# Mutating a nanobody against a bacterial winged helix-turn-helix protein

A tyrosine ends the chain of this target, a bacterial winged helix-turn-helix domain-containing protein, offering a binder both an aromatic ring to lean on and a backbone to hydrogen-bond with. All structures and binding outcomes here were predicted by computer, and none was measured.

Target sequence: MITQQIGENAGKIWKVIDENGVMDIPGLTKETNLDEQQILLAIGWLSREGKICHFNIDNNWKVQLIY

Starting nanobody (VHH): QVKLQQSGGGLVQPGGSLRLSCAASESLSGRYIWGWYRQAPGNQRELVATINNGGGADYADSVKGRFTISRDNAKNTVYLQMNNLEPGDTAVYYCNLILARPGGGLDEYWGQGTQVTVSS

Computed backbone of the complex, before any changes:
């Protein structure tokens, strides 16, 4: 249940980042209506798959897809 | 394993331009992302630009509109075109490569660094 939801959220987050480019957590919250905990778990899922990188740019934590 | 060899850099007057290059020792396949970082004396290393293997790029606000990151996949090379340079751009510039491993996780590689000095 929770693991399945994390995987589904990962797919949702992936699609949003693919469509919008580099995003931060507030942007992901707005585009997905997921809370921060759900987003961070989904990002962790994508990170394990090697599909996403985390960057600190201008003191902002951002995420960018790796294709 | 993968080695990054940087070239370019040097001394330039304010308003000038430089192009940095960074070549990987091997052909790149799979998922990867390039970055350019810089470190001025007394400061922490900061990310200035990234580009993924799909061509999507991002920039620090301080360099937007002046710097352009690009890549040549056939040459396994990333570039940083720096225009309209300012004294505040003076730093050692490092290229960075992140490779996704097939079994999960990421490997990170760094170039040797090249000095860029903007001075009258």

Numbering runs sequentially along each chain, not by an antibody scheme, and residues belong to the binder unless marked as the target's. In the starting model, CDR1 and CDR2 met that tyrosine, target Y67. I33, L47, T50 and I98 gathered around target F55 on a strand, while CDR3 reached target R48 and G50. Each mutant was made from, and compared with, the best design so far, called the parent.

## N53→P

The predicted verdict on N53→P was a severely impaired binder. In CDR2, N53 had rested against target Y67 and hydrogen-bonded to its backbone, whereas the mutant could not be placed reliably. Proline lacks a hydrogen-bond donor and restricts the backbone, so it may have distorted the loop.

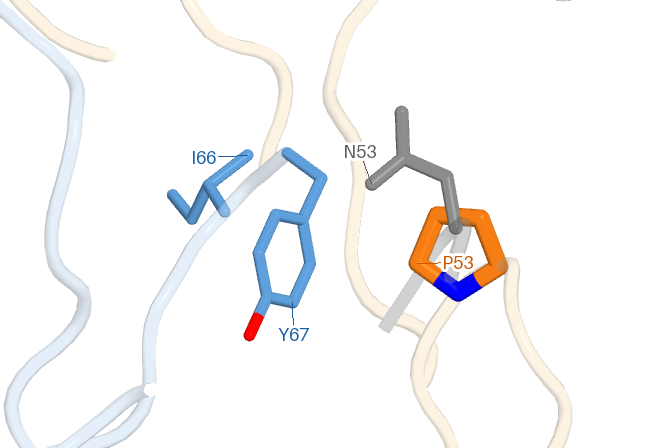
N53→P near target I66 and Y67, with the old side chain gray, the new one orange and target residues blue. Each close-up shows one of several predicted models, with close polar atoms joined by dashes; some don't hold up in repeat predictions, and the text doesn't count them.

## N53→S/L106→T

The computed affinity conferred by N53→S/L106→T trailed the parent's by far, and no dependable binding mode emerged. Serine shortened the side chain facing target Y67, and threonine replaced a CDR3 leucine lying against target G50. Either loss of reach could have been responsible.

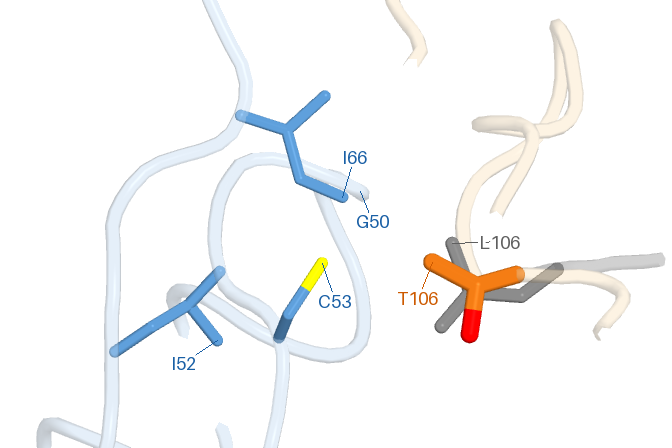
L106→T beside target G50, I52, C53 and I66.

## R31→M/N53→M

Carrying R31→M/N53→M, the nanobody was expected to bind far more weakly than the parent. R31 in CDR1 had touched target K51, I66 and Y67. Methionine removed a positive charge near that lysine, which sounds helpful, yet with N53 also replaced the model found no convincing complex.

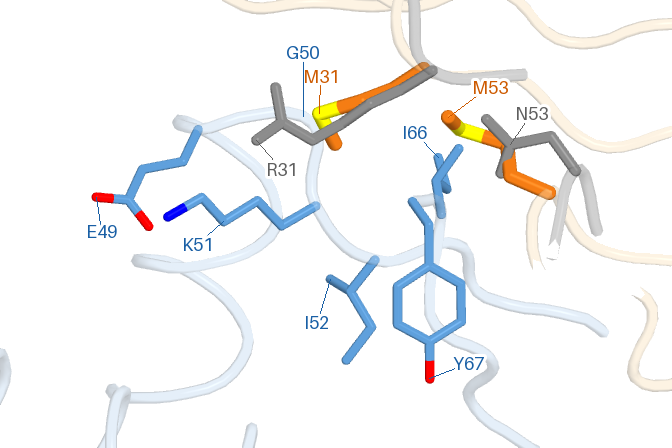
R31→M/N53→M laid onto the parent's pose, near target K51, I66 and Y67.

## Y59→R

Mutant Y59→R had its predicted binding roughly preserved, and the parent stayed. This CDR2 tyrosine had only grazed target I57 and D58, and arginine grazed just the former. Elsewhere, R31 and L106 gained contacts with target I66, while N53 lost its hydrogen bond to target Y67, suggesting that this bond was replaceable.

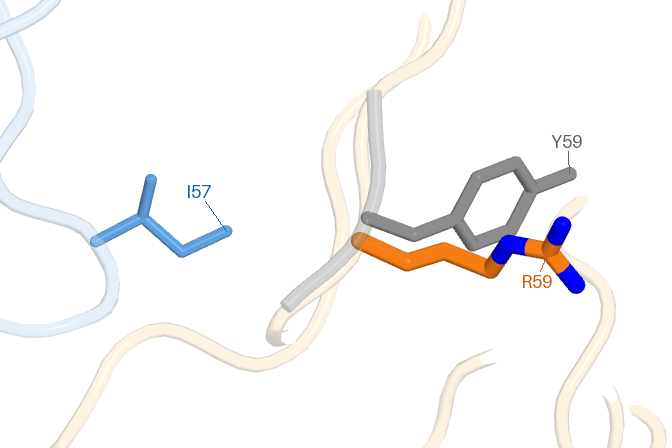
Y59→R next to target I57.

## R31→L/L106→M

The binder bearing R31→L/L106→M was modelled to engage the target far less tightly than the parent. Both new side chains could in principle pack where the old ones had, around target K51 and G50, but the placement became uncertain. Hydrophobicity alone apparently did not substitute for the original pair.

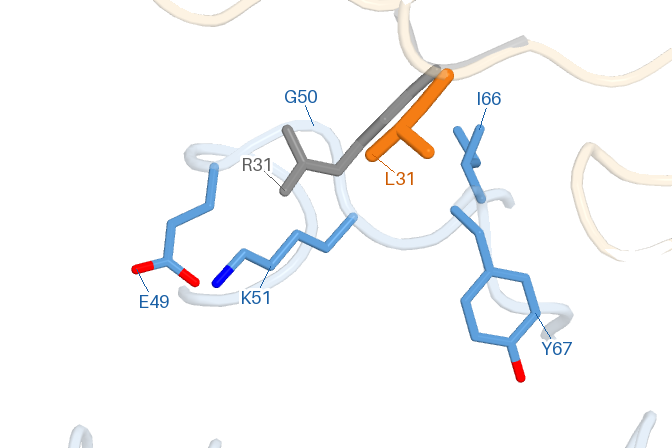
R31→L overlaid on the parent's pose, with target K51, I66 and Y67.

## N52→R

N52→R was predicted to be a setback. N52 in CDR2 had hydrogen-bonded to the backbone of target L65 and sat against target Y67, while the mutant gave no trustworthy arrangement. A short amide probably suited a spot so near the target's main chain better than a long, charged arginine.

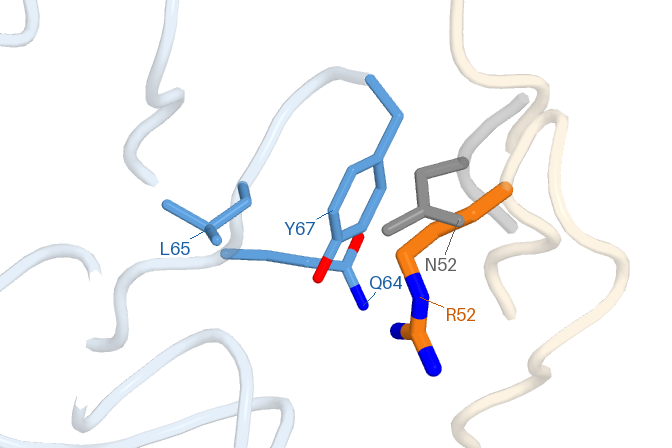
N52→R among target Q64, L65 and Y67.

## Y32→R/G103→N

For Y32→R/G103→N, the computed verdict was greatly impaired binding, with no clear docking. Y32 in CDR1 had only brushed target I66, while the backbone of G103 in CDR3 had hydrogen-bonded to target R48. Glycine's flexibility may have enabled that bond, though the added arginine could also have hurt.

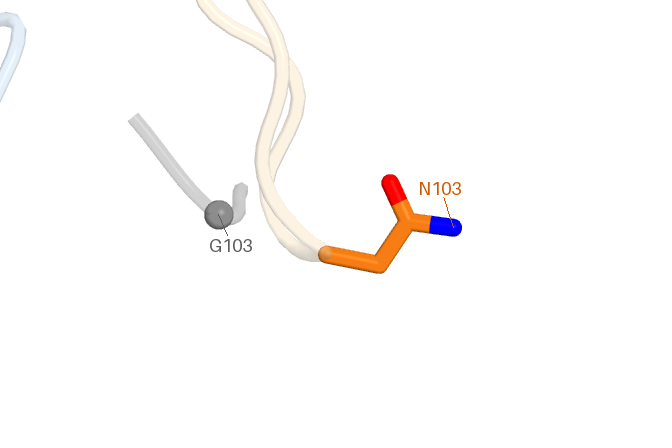
G103→N laid onto the parent's pose, with no target residue near enough to draw.

## R31→I/G105→Q

The affinity predicted for R31→I/G105→Q fell far below the parent's, and the complex was poorly defined. Branched isoleucine may have lacked arginine's reach across target K51, I66 and Y67. Alternatively, glutamine may have strained CDR3 where G105 had skimmed target R48.

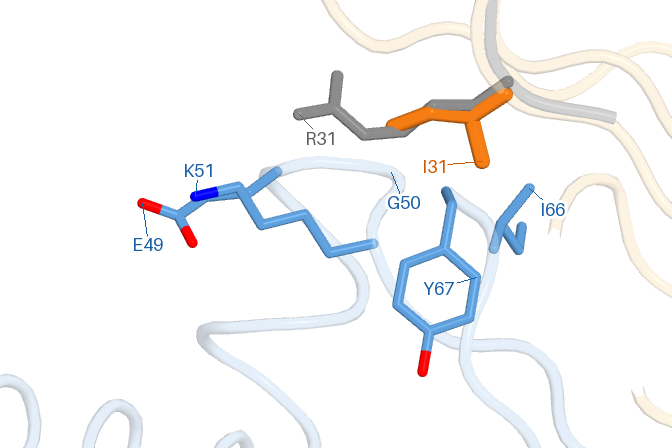
R31→I superimposed on the parent's pose, beside target K51, I66 and Y67.

## G54→R

Carrying G54→R, the nanobody was predicted to be a stronger binder, and it became the parent. This CDR2 glycine had hardly reached target Y67. Arginine lay against that residue and formed a salt bridge with target D18 on a helix. Its long hydrocarbon stem and charged tip plausibly suited the two neighbours, although their contributions were not separated.

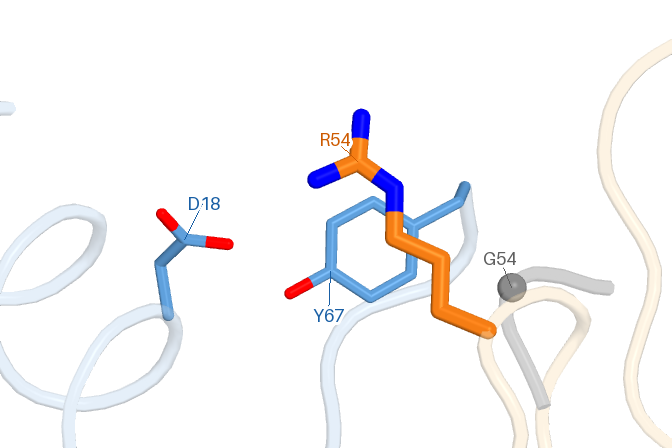
G54→R with target D18 and Y67.

## R31→D/I98→F

Mutant R31→D/I98→F showed sharply diminished binding in the model and no settled orientation. Aspartate might have complemented target K51, but it is much shorter than the arginine that had packed there. Phenylalanine meanwhile added bulk in CDR3 where I98 had lightly touched target C53, so the cause remained ambiguous.

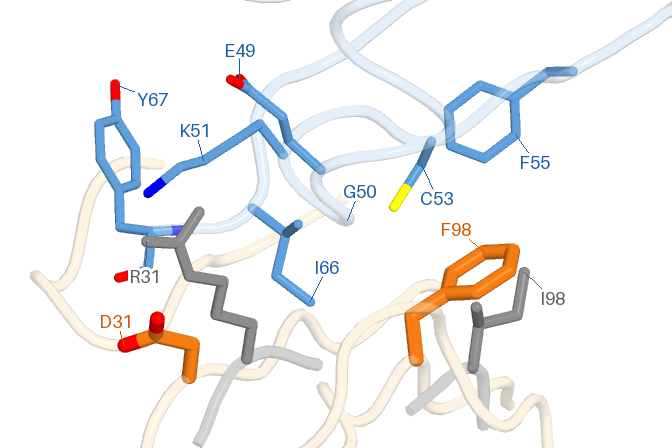
R31→D/I98→F near target K51, C53, F55 and Y67.

## D58→W

The binder bearing D58→W was expected to hold the target less tightly than the parent. In CDR2, D58 had touched target V22 and formed a salt bridge with target K62. Tryptophan kept the first contact, lost the bridge and reached target I57. However, A60 lost target I57, and D61 lost its backbone hydrogen bond to target D58, suggesting that the large ring displaced the neighbouring framework.

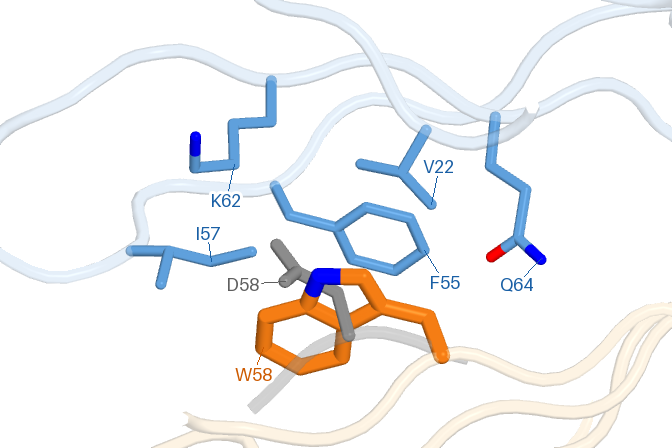
D58→W amid target V22, F55, I57 and K62.

## R31→Y/Y59→G

R31→Y/Y59→G was a large predicted setback, leaving no reliable complex to inspect. A rigid ring may have fitted poorly where R31 had met target K51, I66 and Y67. Y59 had made little contact, but glycine there could have loosened the nanobody's own structure.

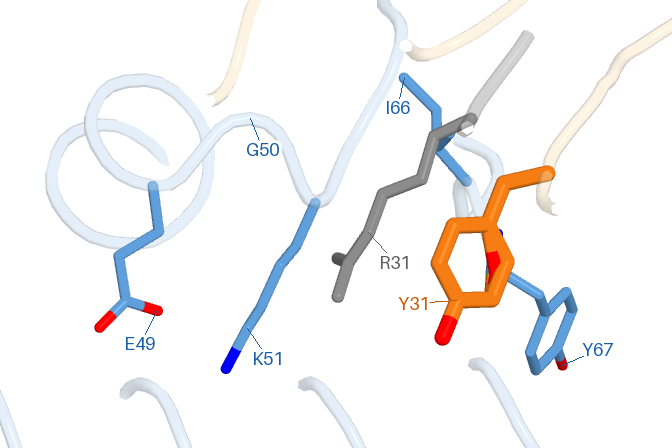
R31→Y beside target K51, I66 and Y67.

## I33→S/G104→Q

The modelled verdict on I33→S/G104→Q was a much poorer binder of uncertain placement. I33 in CDR1 had nestled against target C53, Q64 and I66, a space that small, polar serine would probably underfill. Replacing G104, at the fringe of target R48, may also have reshaped CDR3.

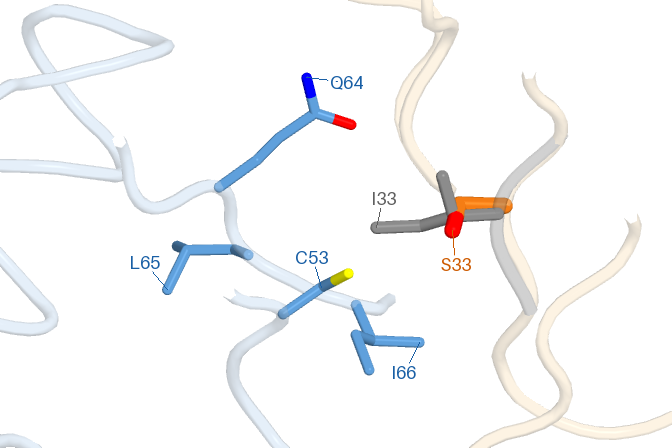
I33→S laid onto the parent's pose, with target C53, Q64, L65 and I66.

## R54→G/G56→R

The computed affinity of R54→G/G56→R trailed the parent's. Reverting position 54 removed the salt bridge to target D18 and most contact with target Y67. R56, replacing a glycine near target Q64, hydrogen-bonded to the backbone of target D18 and touched target G21. That apparently did not compensate, especially as D58 lost its bridge to target K62 and A60 left target I57.

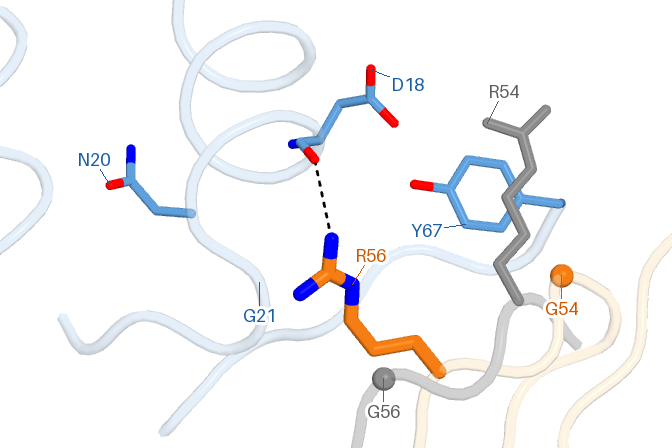
R54→G/G56→R near target D18, N20, G21 and Y67.

## S29→P/Y32→N

Carrying S29→P/Y32→N, the nanobody was expected to bind more strongly than the parent, and both CDR1 mutations were kept. Position 29 had no steady target contact before or after, and position 32 still only brushed target I66 and Y67. The contacts did not explain the gain, though a change in loop shape or stiffness was possible.

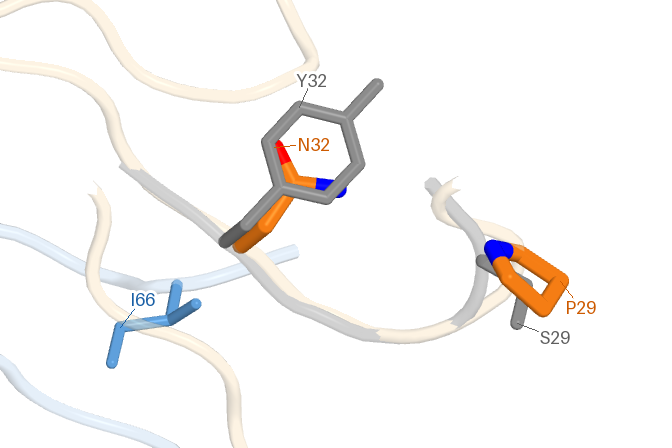
S29→P/Y32→N with target I66.

## N53→K/D58→L

Mutant N53→K/D58→L had greatly enhanced predicted binding and became the parent. K53 stayed against target Y67 without asparagine's hydrogen bond, while N32 gained a backbone-to-backbone bond with that tyrosine. L58 gave up the salt bridge to target K62 but packed against it, retained target V22 and F55, and added target I57. Nearby, I33 shifted from target C53 to target F55, and I98 picked up target C53.

Leucine probably suited this largely hydrophobic patch without tryptophan's bulk. Neither mutation was tested alone, however, so the credit belonged to the pair.

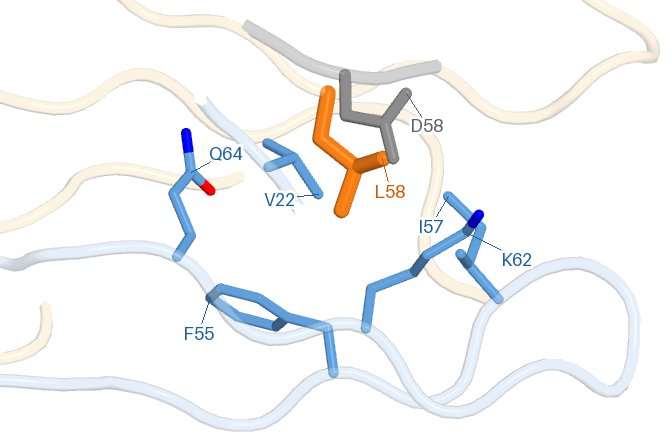
D58→L amid target V22, F55, I57 and K62.

## R54→S/G105→Y

R54→S/G105→Y was predicted to be a wash and was not kept. Serine still touched target Y67 but lost the bridge to target D18, and tyrosine lost G105's backbone hydrogen bond with target R48. R31 moved from target K51 to bond with the backbone of target G50, which A100 no longer touched. The salt bridge thus looked dispensable here, perhaps because the tyrosine contact persisted or the rearrangement compensated.

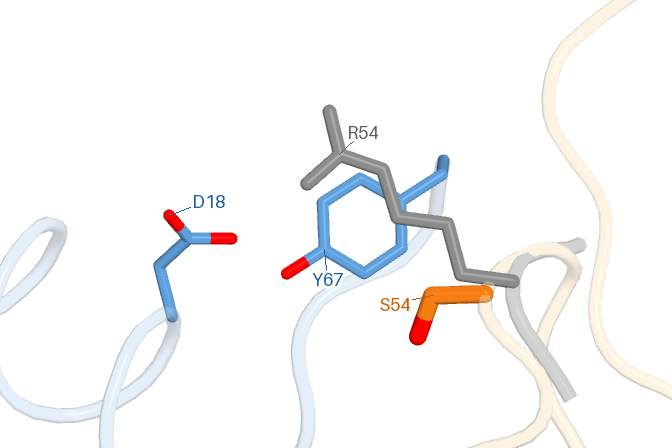
R54→S with target D18 and Y67.

## The best design and what the target wanted

The best design carried S29→P/Y32→N/N53→K/G54→R/D58→L. It was predicted to bind far better than the start, with a confidently modelled interface.

Final sequence: QVKLQQSGGGLVQPGGSLRLSCAASESLPGRNIWGWYRQAPGNQRELVATINKRGGALYADSVKGRFTISRDNAKNTVYLQMNNLEPGDTAVYYCNLILARPGGGLDEYWGQGTQVTVSS

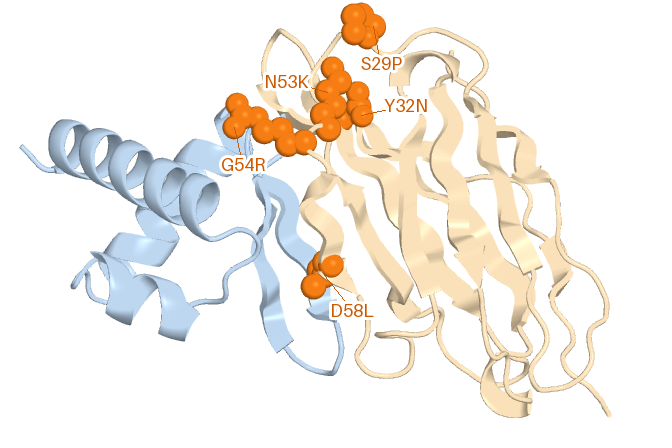
The whole final complex, with the target pale blue, the binder pale orange and side chains that differ from the start as orange spheres.

The predictions favored surrounding target Y67 with R31, N32, N52, K53 and R54. Position 52 did better with a short amide bonding to the target's backbone than with arginine. Position 54 did better with a side chain than with glycine, and arginine there also reached target D18.

They also favored covering target F55 and its neighbours with I33, L47, T50, I98 and a medium-sized hydrophobic residue at 58. In CDR3, the backbones of G103 and G105 held target R48.

The single mutations to avoid were proline at 53, arginine at 52 and tryptophan at 58. Every mutant replacing R31, I33, G103, G104 or L106 was also predicted to bind far worse. Each carried a second mutation, so keeping those residues looked prudent, though none was shown to be essential.